Antibody recognition of an alpha/beta hydrolase from Rhodobacterales

The target is an alpha/beta hydrolase from Rhodobacterales, or possibly one domain of it. Its site is a largely helical surface that also takes in loop and strand residues. The binder is an antibody Fv.

Target: MQAGFETLNGKAFFVRRWGDPALPPLLMLHGFPEYGGAWQELAERLCHRFYCIAPDQRGYGQSWAPQDVGDYATSRLVADMADLIPSSGAPVTVLGHDWGAAVAYGLAMFRPNLVSRLIIANGVHPVPFQRALAAGGPQAAASQYNRRPAARRIGGRSNGQ

Starting design: VH: EVKLEESGGGLVQPGGSMKLSCVASGITFSNHWMSWVRQSPEKGLEWVAEIKNKPNGYATHYAASVKGRFTISRDDSKSSVYLQMNNLRPEDTGIYYCTTPFSYPELSDYWGQGTSLTVSS VL: DIVLTQSPASLAVSLGQRATISCRASESLLHYGWNLLNWFQQRPGQPPKLLIYAADNLASGVPARFSGSGSGTDFSLNIHPMEEDDTAMYFCQQINFLSRTFGGGTKLEIK

A model of the two together, with the target as the first chain:
Amino acid sequence: MQAGFETLNGKAFFVRRWGDPALPPLLMLHGFPEYGGAWQELAERLCHRFYCIAPDQRGYGQSWAPQDVGDYATSRLVADMADLIPSSGAPVTVLGHDWGAAVAYGLAMFRPNLVSRLIIANGVHPVPFQRALAAGGPQAAASQYNRRPAARRIGGRSNGQ
Amino acid sequence: EVKLEESGGGLVQPGGSMKLSCVASGITFSNHWMSWVRQSPEKGLEWVAEIKNKPNGYATHYAASVKGRFTISRDDSKSSVYLQMNNLRPEDTGIYYCTTPFSYPELSDYWGQGTSLTVSS
Amino acid sequence: DIVLTQSPASLAVSLGQRATISCRASESLLHYGWNLLNWFQQRPGQPPKLLIYAADNLASGVPARFSGSGSGTDFSLNIHPMEEDDTAMYFCQQINFLSRTFGGGTKLEIK
Repeated sequence: MQAGFETLNGKAFFVRRWGDPALPPLLMLHGFPEYGGAWQELAERLCHRFYCIAPDQRGYGQSWAPQDVGDYATSRLVADMADLIPSSGAPVTVLGHDWGAAVAYGLAMFRPNLVSRLIIANGVHPVPFQRALAAGGPQAAASQYNRRPAARRIGGRSNGQ
Repeated sequence: EVKLEESGGGLVQPGGSMKLSCVASGITFSNHWMSWVRQSPEKGLEWVAEIKNKPNGYATHYAASVKGRFTISRDDSKSSVYLQMNNLRPEDTGIYYCTTPFSYPELSDYWGQGTSLTVSS
Repeated sequence: DIVLTQSPASLAVSLGQRATISCRASESLLHYGWNLLNWFQQRPGQPPKLLIYAADNLASGVPARFSGSGSGTDFSLNIHPMEEDDTAMYFCQQINFLSRTFGGGTKLEIK
């Protein structure tokens, strides 16, 4: 895993990356209360097949966090990701989770030359998601797995299931 | 400074064939998806076909009204997109525009001036 | 098969006044928080040009006197103040992964 700051639209964003940059890029967009590190388990399972990219979106993690509510319009978040994608290898497969699904959808619809495949998930478990990617399926491969365990407990079982 | 220039339109009999061309300049053509949209007084604006870029496998998609009769293709080395139209019908009459959908980094589209096709006996 | 109904078919507006054009969709265009409706301007003798995407976002280079509103099935394009160069046809367009369709158009003129 490599992590660092990158400048998007003149602002600092923290980005985590897994795998060889020559692999097909997979952009992983977290929901608003989360951050890019939430993708670590999935990225570790996928990084041998994909170049996994998980930014902290504006207002979260270590990325720039503007004070004005108007700076969080979904079109602004789409613009941040549109600036990230060319340096990561366009076009990308984009995966959106919860609120991040709105950003992923906007990229696919309004920046179509940046997106080769759109995956919308309400929750992501690595096994069903890996099967969807391995099938090479279109947008219909979206996972319905709910990812919000109540406690987020550290004593959980193996994450591979 | 972006220019899309269509050519190849004209008069053709029903059942005939025609090939339209569009040459692009002022953009990095190989990065763009390309589309054809037609316009007639009777039907207004009607999307016809699209072709994606190389990383998307040059995948194509057609409106139901033209599927099986029209073929979109591109040549990135010539910055050109084409529309081969076979088995033409009077309802295919109109102005044919070559366009780009939303282009990174701009939130804008580009359209040519159009080329006129008349299908008449 | 989504049908877009524009109203009015024709509208005359005095310079400096407000023009309002409506578009109604036969089913909701709201998907994942996005209203998948665009507005195009076509001046006489010219190709169409994108004005508004996703109901209310201005395309590059479009002046702020153009605005879009609405959600779901009911959408409006507003022009204020009306200027002479705004004499044109205006079209709404829906988009999805399978198809793109246009409304029948609204002719806007200076009164």

Binder residues are labelled VH or VL and numbered sequentially along each chain; residues without a chain label belong to the target. All structures and effects described here are computed rather than measured, and real binding may differ.

At the start, target Y105, M109 and F110 lie against a cluster of mostly aromatic and aliphatic VL side chains. VH F102 also meets F110, while other VH residues reach P86, P91, R111, P112 and S116.

Adding VH L107A and VL Y53I to the binder is expected to make binding far weaker. The original leucine lies against R111 and the tyrosine against F110. The mutant cannot be placed reliably, so its contacts are unknown, but shortening one side chain and removing the other's ring plausibly costs packing.

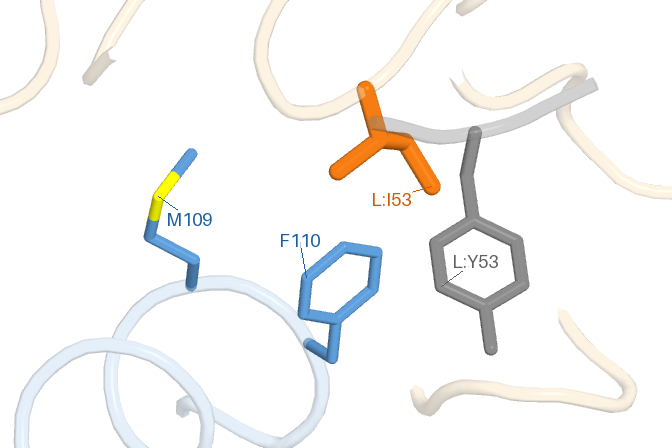
VL Y53I beside target M109 and F110, with the old side chain gray, the new one orange and target residues blue. Throughout, dashed lines are the polar contacts of just the one model drawn; some don't hold up in repeat predictions, and the text doesn't count them.

The thing to know about VH L107's neighbours across the interface, the VL mutations H31Y and Y53I, is that together they greatly weaken the predicted interaction. VL H31 ordinarily touches Y105, where a larger ring may not fit, and the tyrosine beside F110 is again lost. No dependable complex emerges to separate these possibilities.

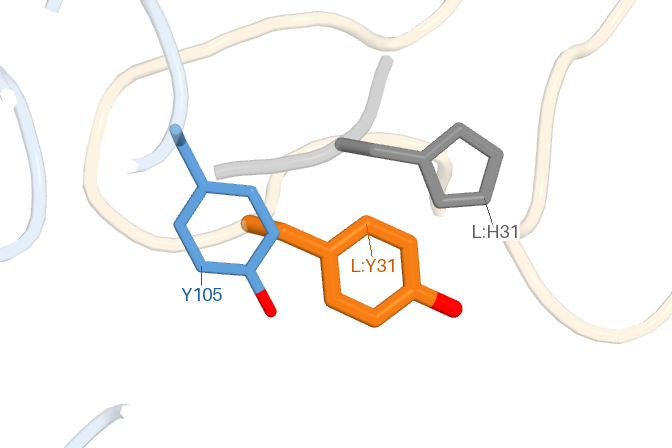
VL H31Y beside target Y105.

Once VH F102W and VL Y53L are made, the binder is predicted to grip far more loosely than the best design so far, still the starting one. Both original rings rest on F110. The new arrangement is uncertain, but both replacements are hydrophobic, which suggests that shape matters as well.

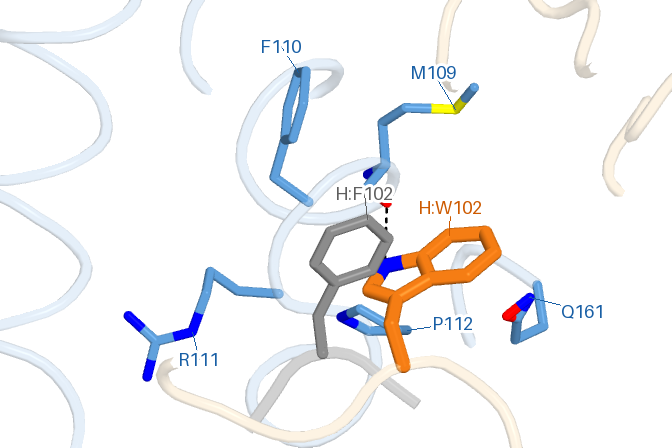
VH F102W near target M109, F110, R111 and P112.

Adding VH N53R, VL Y32Q and VL I95T is expected to weaken binding greatly. VH N53 only grazes N113, whereas VL Y32 covers Y105 and I120, and VL I95 meets M109 and F110. Polar replacements may suit those nonpolar surfaces poorly, though the mutant's contacts are unresolved.

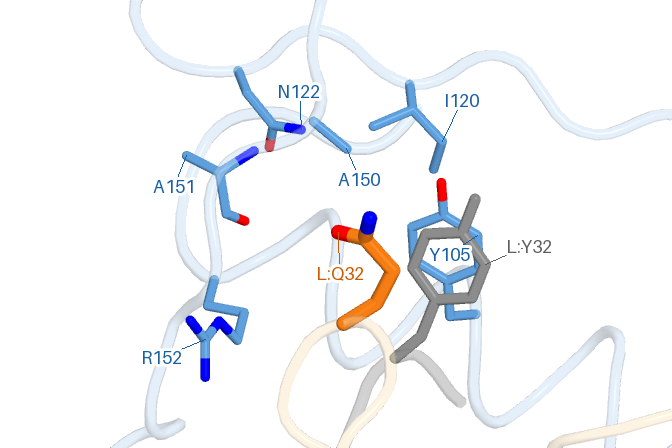
VL Y32Q near target Y105, I120 and N122.

The computed effect of VL Y32D with VL F97W is a much weaker interaction. Both original residues touch Y105, and VL F97 also reaches M109 and L118. Burying a carboxylate is costly and an indole needs extra room, but without a trustworthy structure either explanation is conjecture.

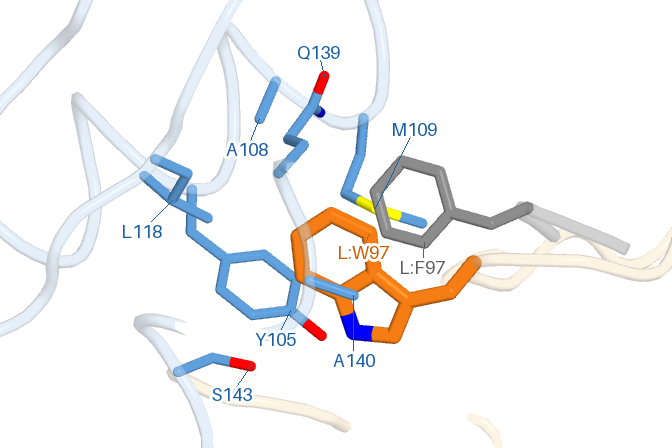
VL F97W near target Y105, M109 and L118.

With VH F102W, VH Y104F and VL Y32H in place, the expected grip is far looser than that of the best design so far. VH Y104 originally hydrogen-bonds to D83 and the A82 backbone while lying against A82, P86 and L114. Phenylalanine lacks its hydroxyl, but the rings facing F110 and Y105 change too, and the modelled complex is too uncertain to assign a cause.

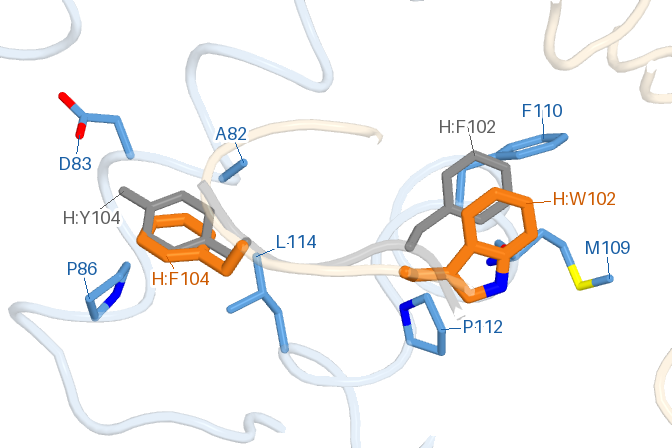
VH Y104F and VH F102W near target A82, D83, P86, F110 and L114.

Introducing VH F102I and VL L36H is predicted to make binding far weaker. The phenylalanine contacts F110, and the leucine sits against Y105, M109 and F110. The mutant has no clear placement; the lost ring may matter, and a polar imidazole may be unwelcome amid these hydrophobic groups.

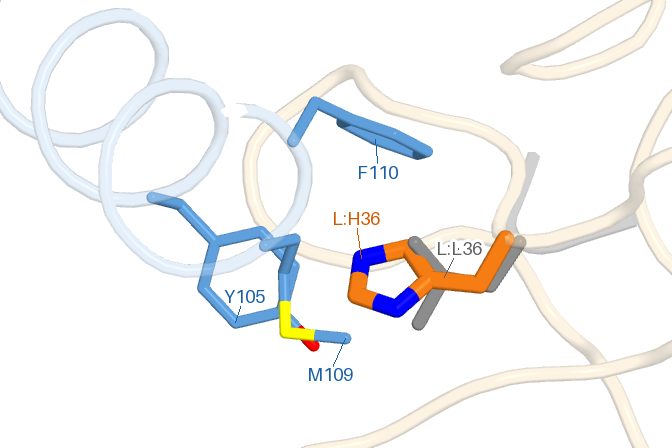
VL L36H, with the mutant laid onto the earlier design's pose, near target Y105, M109 and F110.

The main point about VH H32D, VL W34F and VL L98S is that they sharply weaken the predicted interaction. Of the three original residues, only VL W34 consistently touches the target. It nestles among T74, S75, V78, Y105, G106 and F110 and hydrogen-bonds to the A102 backbone. Phenylalanine is smaller and lacks the indole NH, making it a likely culprit, although the mutation is not isolated and the new contacts are unknown.

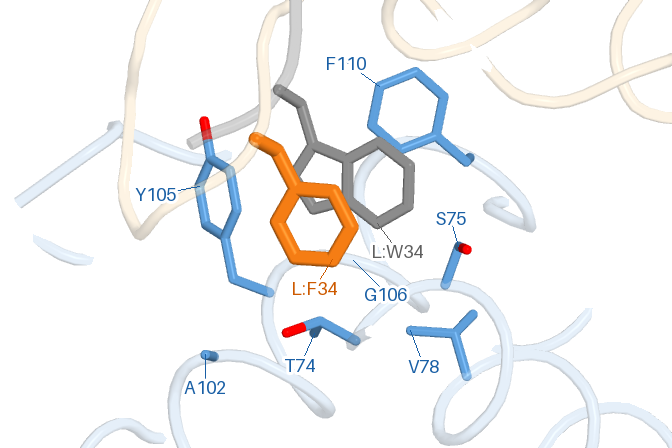
VL W34F among target T74, S75, V78, A102, Y105, G106 and F110.

Once VH N53M, VL Y32D and VL I95P are made, the modelled grip is much looser. The asparagine has little contact to lose, but aspartate replaces the ring beside Y105 and I120, and proline replaces the isoleucine against M109 and F110. An ill-placed charge or a distorted CDR-L3 could be responsible; no reliable structure shows which.

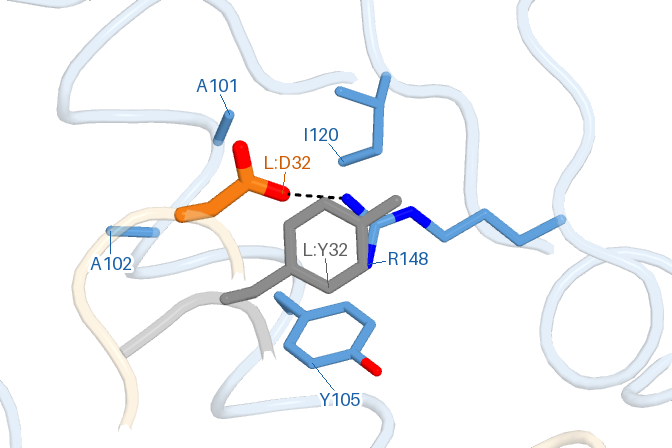
VL Y32D near target A101, A102, Y105 and I120.

Adding VL Y32N and VL Y53G is expected to make binding far weaker, so the starting design remains the best so far. One tyrosine covers Y105 and I120, the other F110. The mutant's position is unresolved, but asparagine and glycine probably cannot replace so much aromatic surface.

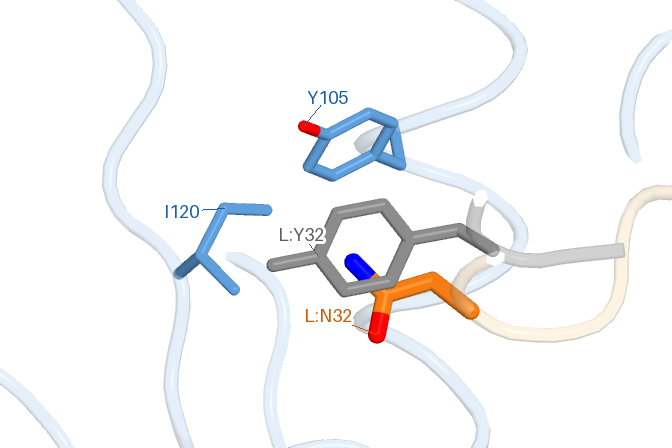
VL Y32N beside target Y105 and I120.

The thing to know about VH P101T, VH L107I and VL N57L is that they greatly strengthen the predicted interaction. In CDR-L2, VL L57 settles against S75, which the asparagine only brushes. In CDR-H3, VH I107 keeps the contact with R111, while VH T101 gives up the proline's marginal touch on P112. Closer packing at S75 may help, but the binder also shifts on the target, and no single mutation can take the credit. All three are carried forward.

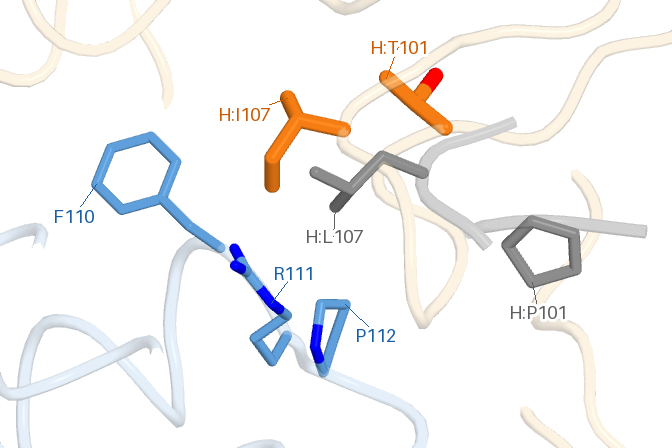
VH L107I and VH P101T near target F110, R111 and P112.

Once VH W33S and VH N56R are made, the binder is predicted to grip more tightly than the best design so far. The serine gives up the tryptophan's contact with P112. In CDR-H2, where the asparagine rests on S116, the arginine instead lies against P112 and hydrogen-bonds to the backbone of A108, P112 and V115. Its guanidinium group suits a cluster of carbonyl oxygens, and the small serine may make room for it. Neither is tested alone, and both are kept.

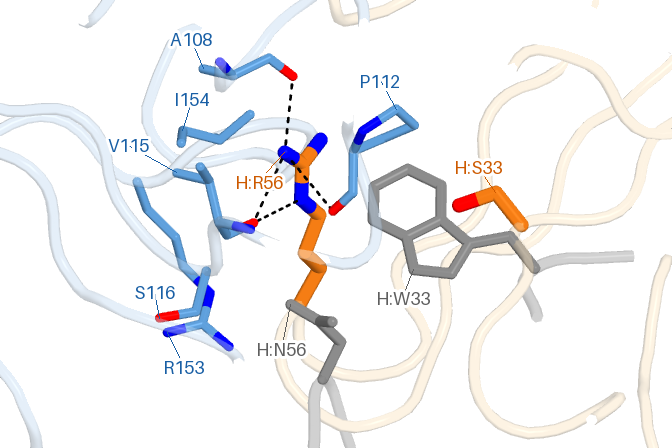
VH N56R and VH W33S near target A108, P112, V115 and S116.

Adding VH Y104W, VL L57I and VL I95L to this design is expected to make binding far weaker. The binder shifts, and contact thins at all three positions. The tryptophan loses the tyrosine's hold on P86 and L114, VL I57 only skims S75, and VL L95 keeps M109 but loses F110. Size and branching appear to matter even in these conservative exchanges, and none is retained.

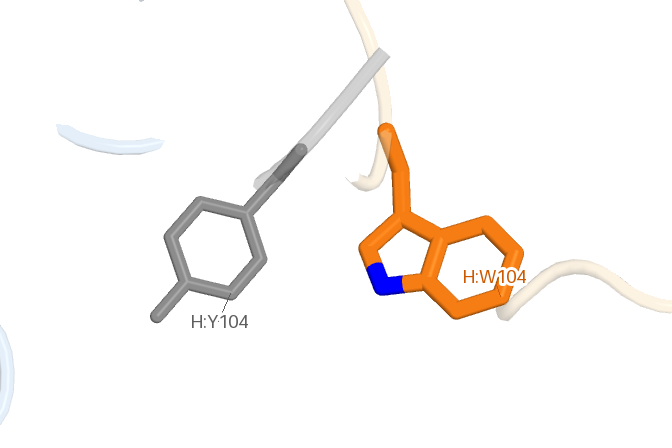
VH Y104W, with the earlier binder laid onto the mutant's pose.

The notable thing about VH P55M, VH F102M and VL Y32W is that they leave the predicted interaction about the same. VH M55 meets P91 as the proline does, and VL W32 adds A101 to the contacts with Y105 and I120. VH M102 loses the ring's packing against F110 and P112 and merely grazes N113, which gains a hydrogen bond from VH H32. Gains and losses may cancel, and the best design so far is unchanged.

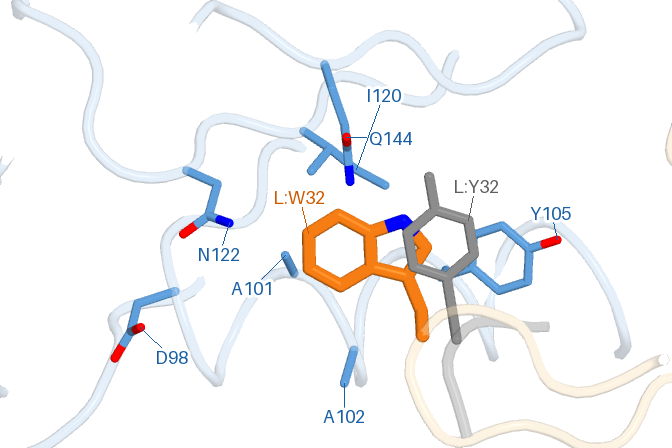
VL Y32W near target A101, Y105 and I120.

With VH A59L and VL F97V in place, the expected grip is looser than that of the best design so far. VH position 59 makes no lasting contact before or after. VL F97, however, spans Y105, A108, M109 and L118, and valine holds none of them. The binder shifts, and VH R56 loses its hydrogen bond to the A108 backbone. The missing ring is the likelier cause, and neither mutation is kept.

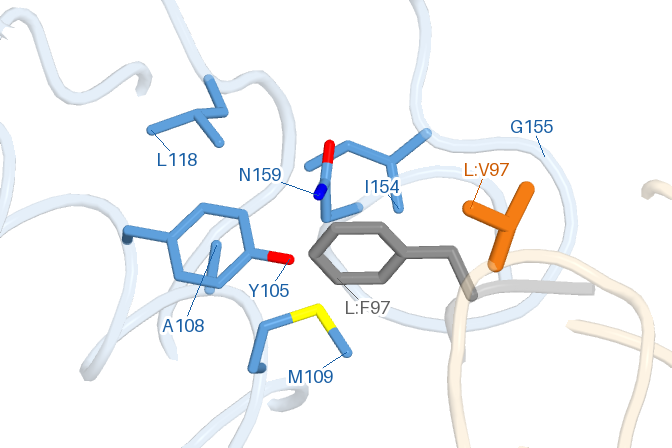
VL F97V near target Y105, A108, M109 and L118.

The best design overall carries VH W33S, VH N56R, VH P101T, VH L107I and VL N57L. It is predicted to bind far better than the starting design, and its interface is modelled with confidence.

Final design: VH: EVKLEESGGGLVQPGGSMKLSCVASGITFSNHSMSWVRQSPEKGLEWVAEIKNKPRGYATHYAASVKGRFTISRDDSKSSVYLQMNNLRPEDTGIYYCTTTFSYPEISDYWGQGTSLTVSS VL: DIVLTQSPASLAVSLGQRATISCRASESLLHYGWNLLNWFQQRPGQPPKLLIYAADLLASGVPARFSGSGSGTDFSLNIHPMEEDDTAMYFCQQINFLSRTFGGGTKLEIK

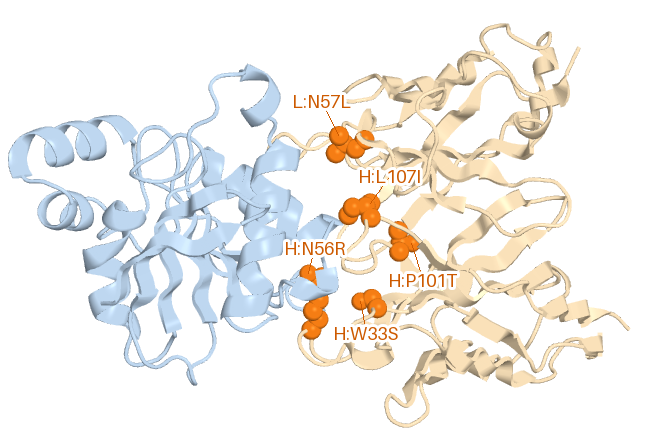
The whole final complex, with the target pale blue, the binder pale orange and side chains that differ from the start as orange spheres.

The predictions favor a close-fitting hydrophobic cover over target Y105, M109 and F110. This calls for aromatic side chains at VL 32, 34, 53 and 97 and VH 102, and aliphatic ones at VL 36 and 95, with VL W34 also supplying a hydrogen bond to the target backbone. Around that core they favor VH Y104 against P86 and L114, VH I107 against F110 and R111, VL L57 against S75, and VH R56, accompanied by a small VH S33, bonding to the backbone around P112. They discourage small, polar or charged replacements in the core, and warn against treating similar hydrophobic residues as interchangeable. Because every mutant combines mutations, each preference at a single position remains an inference.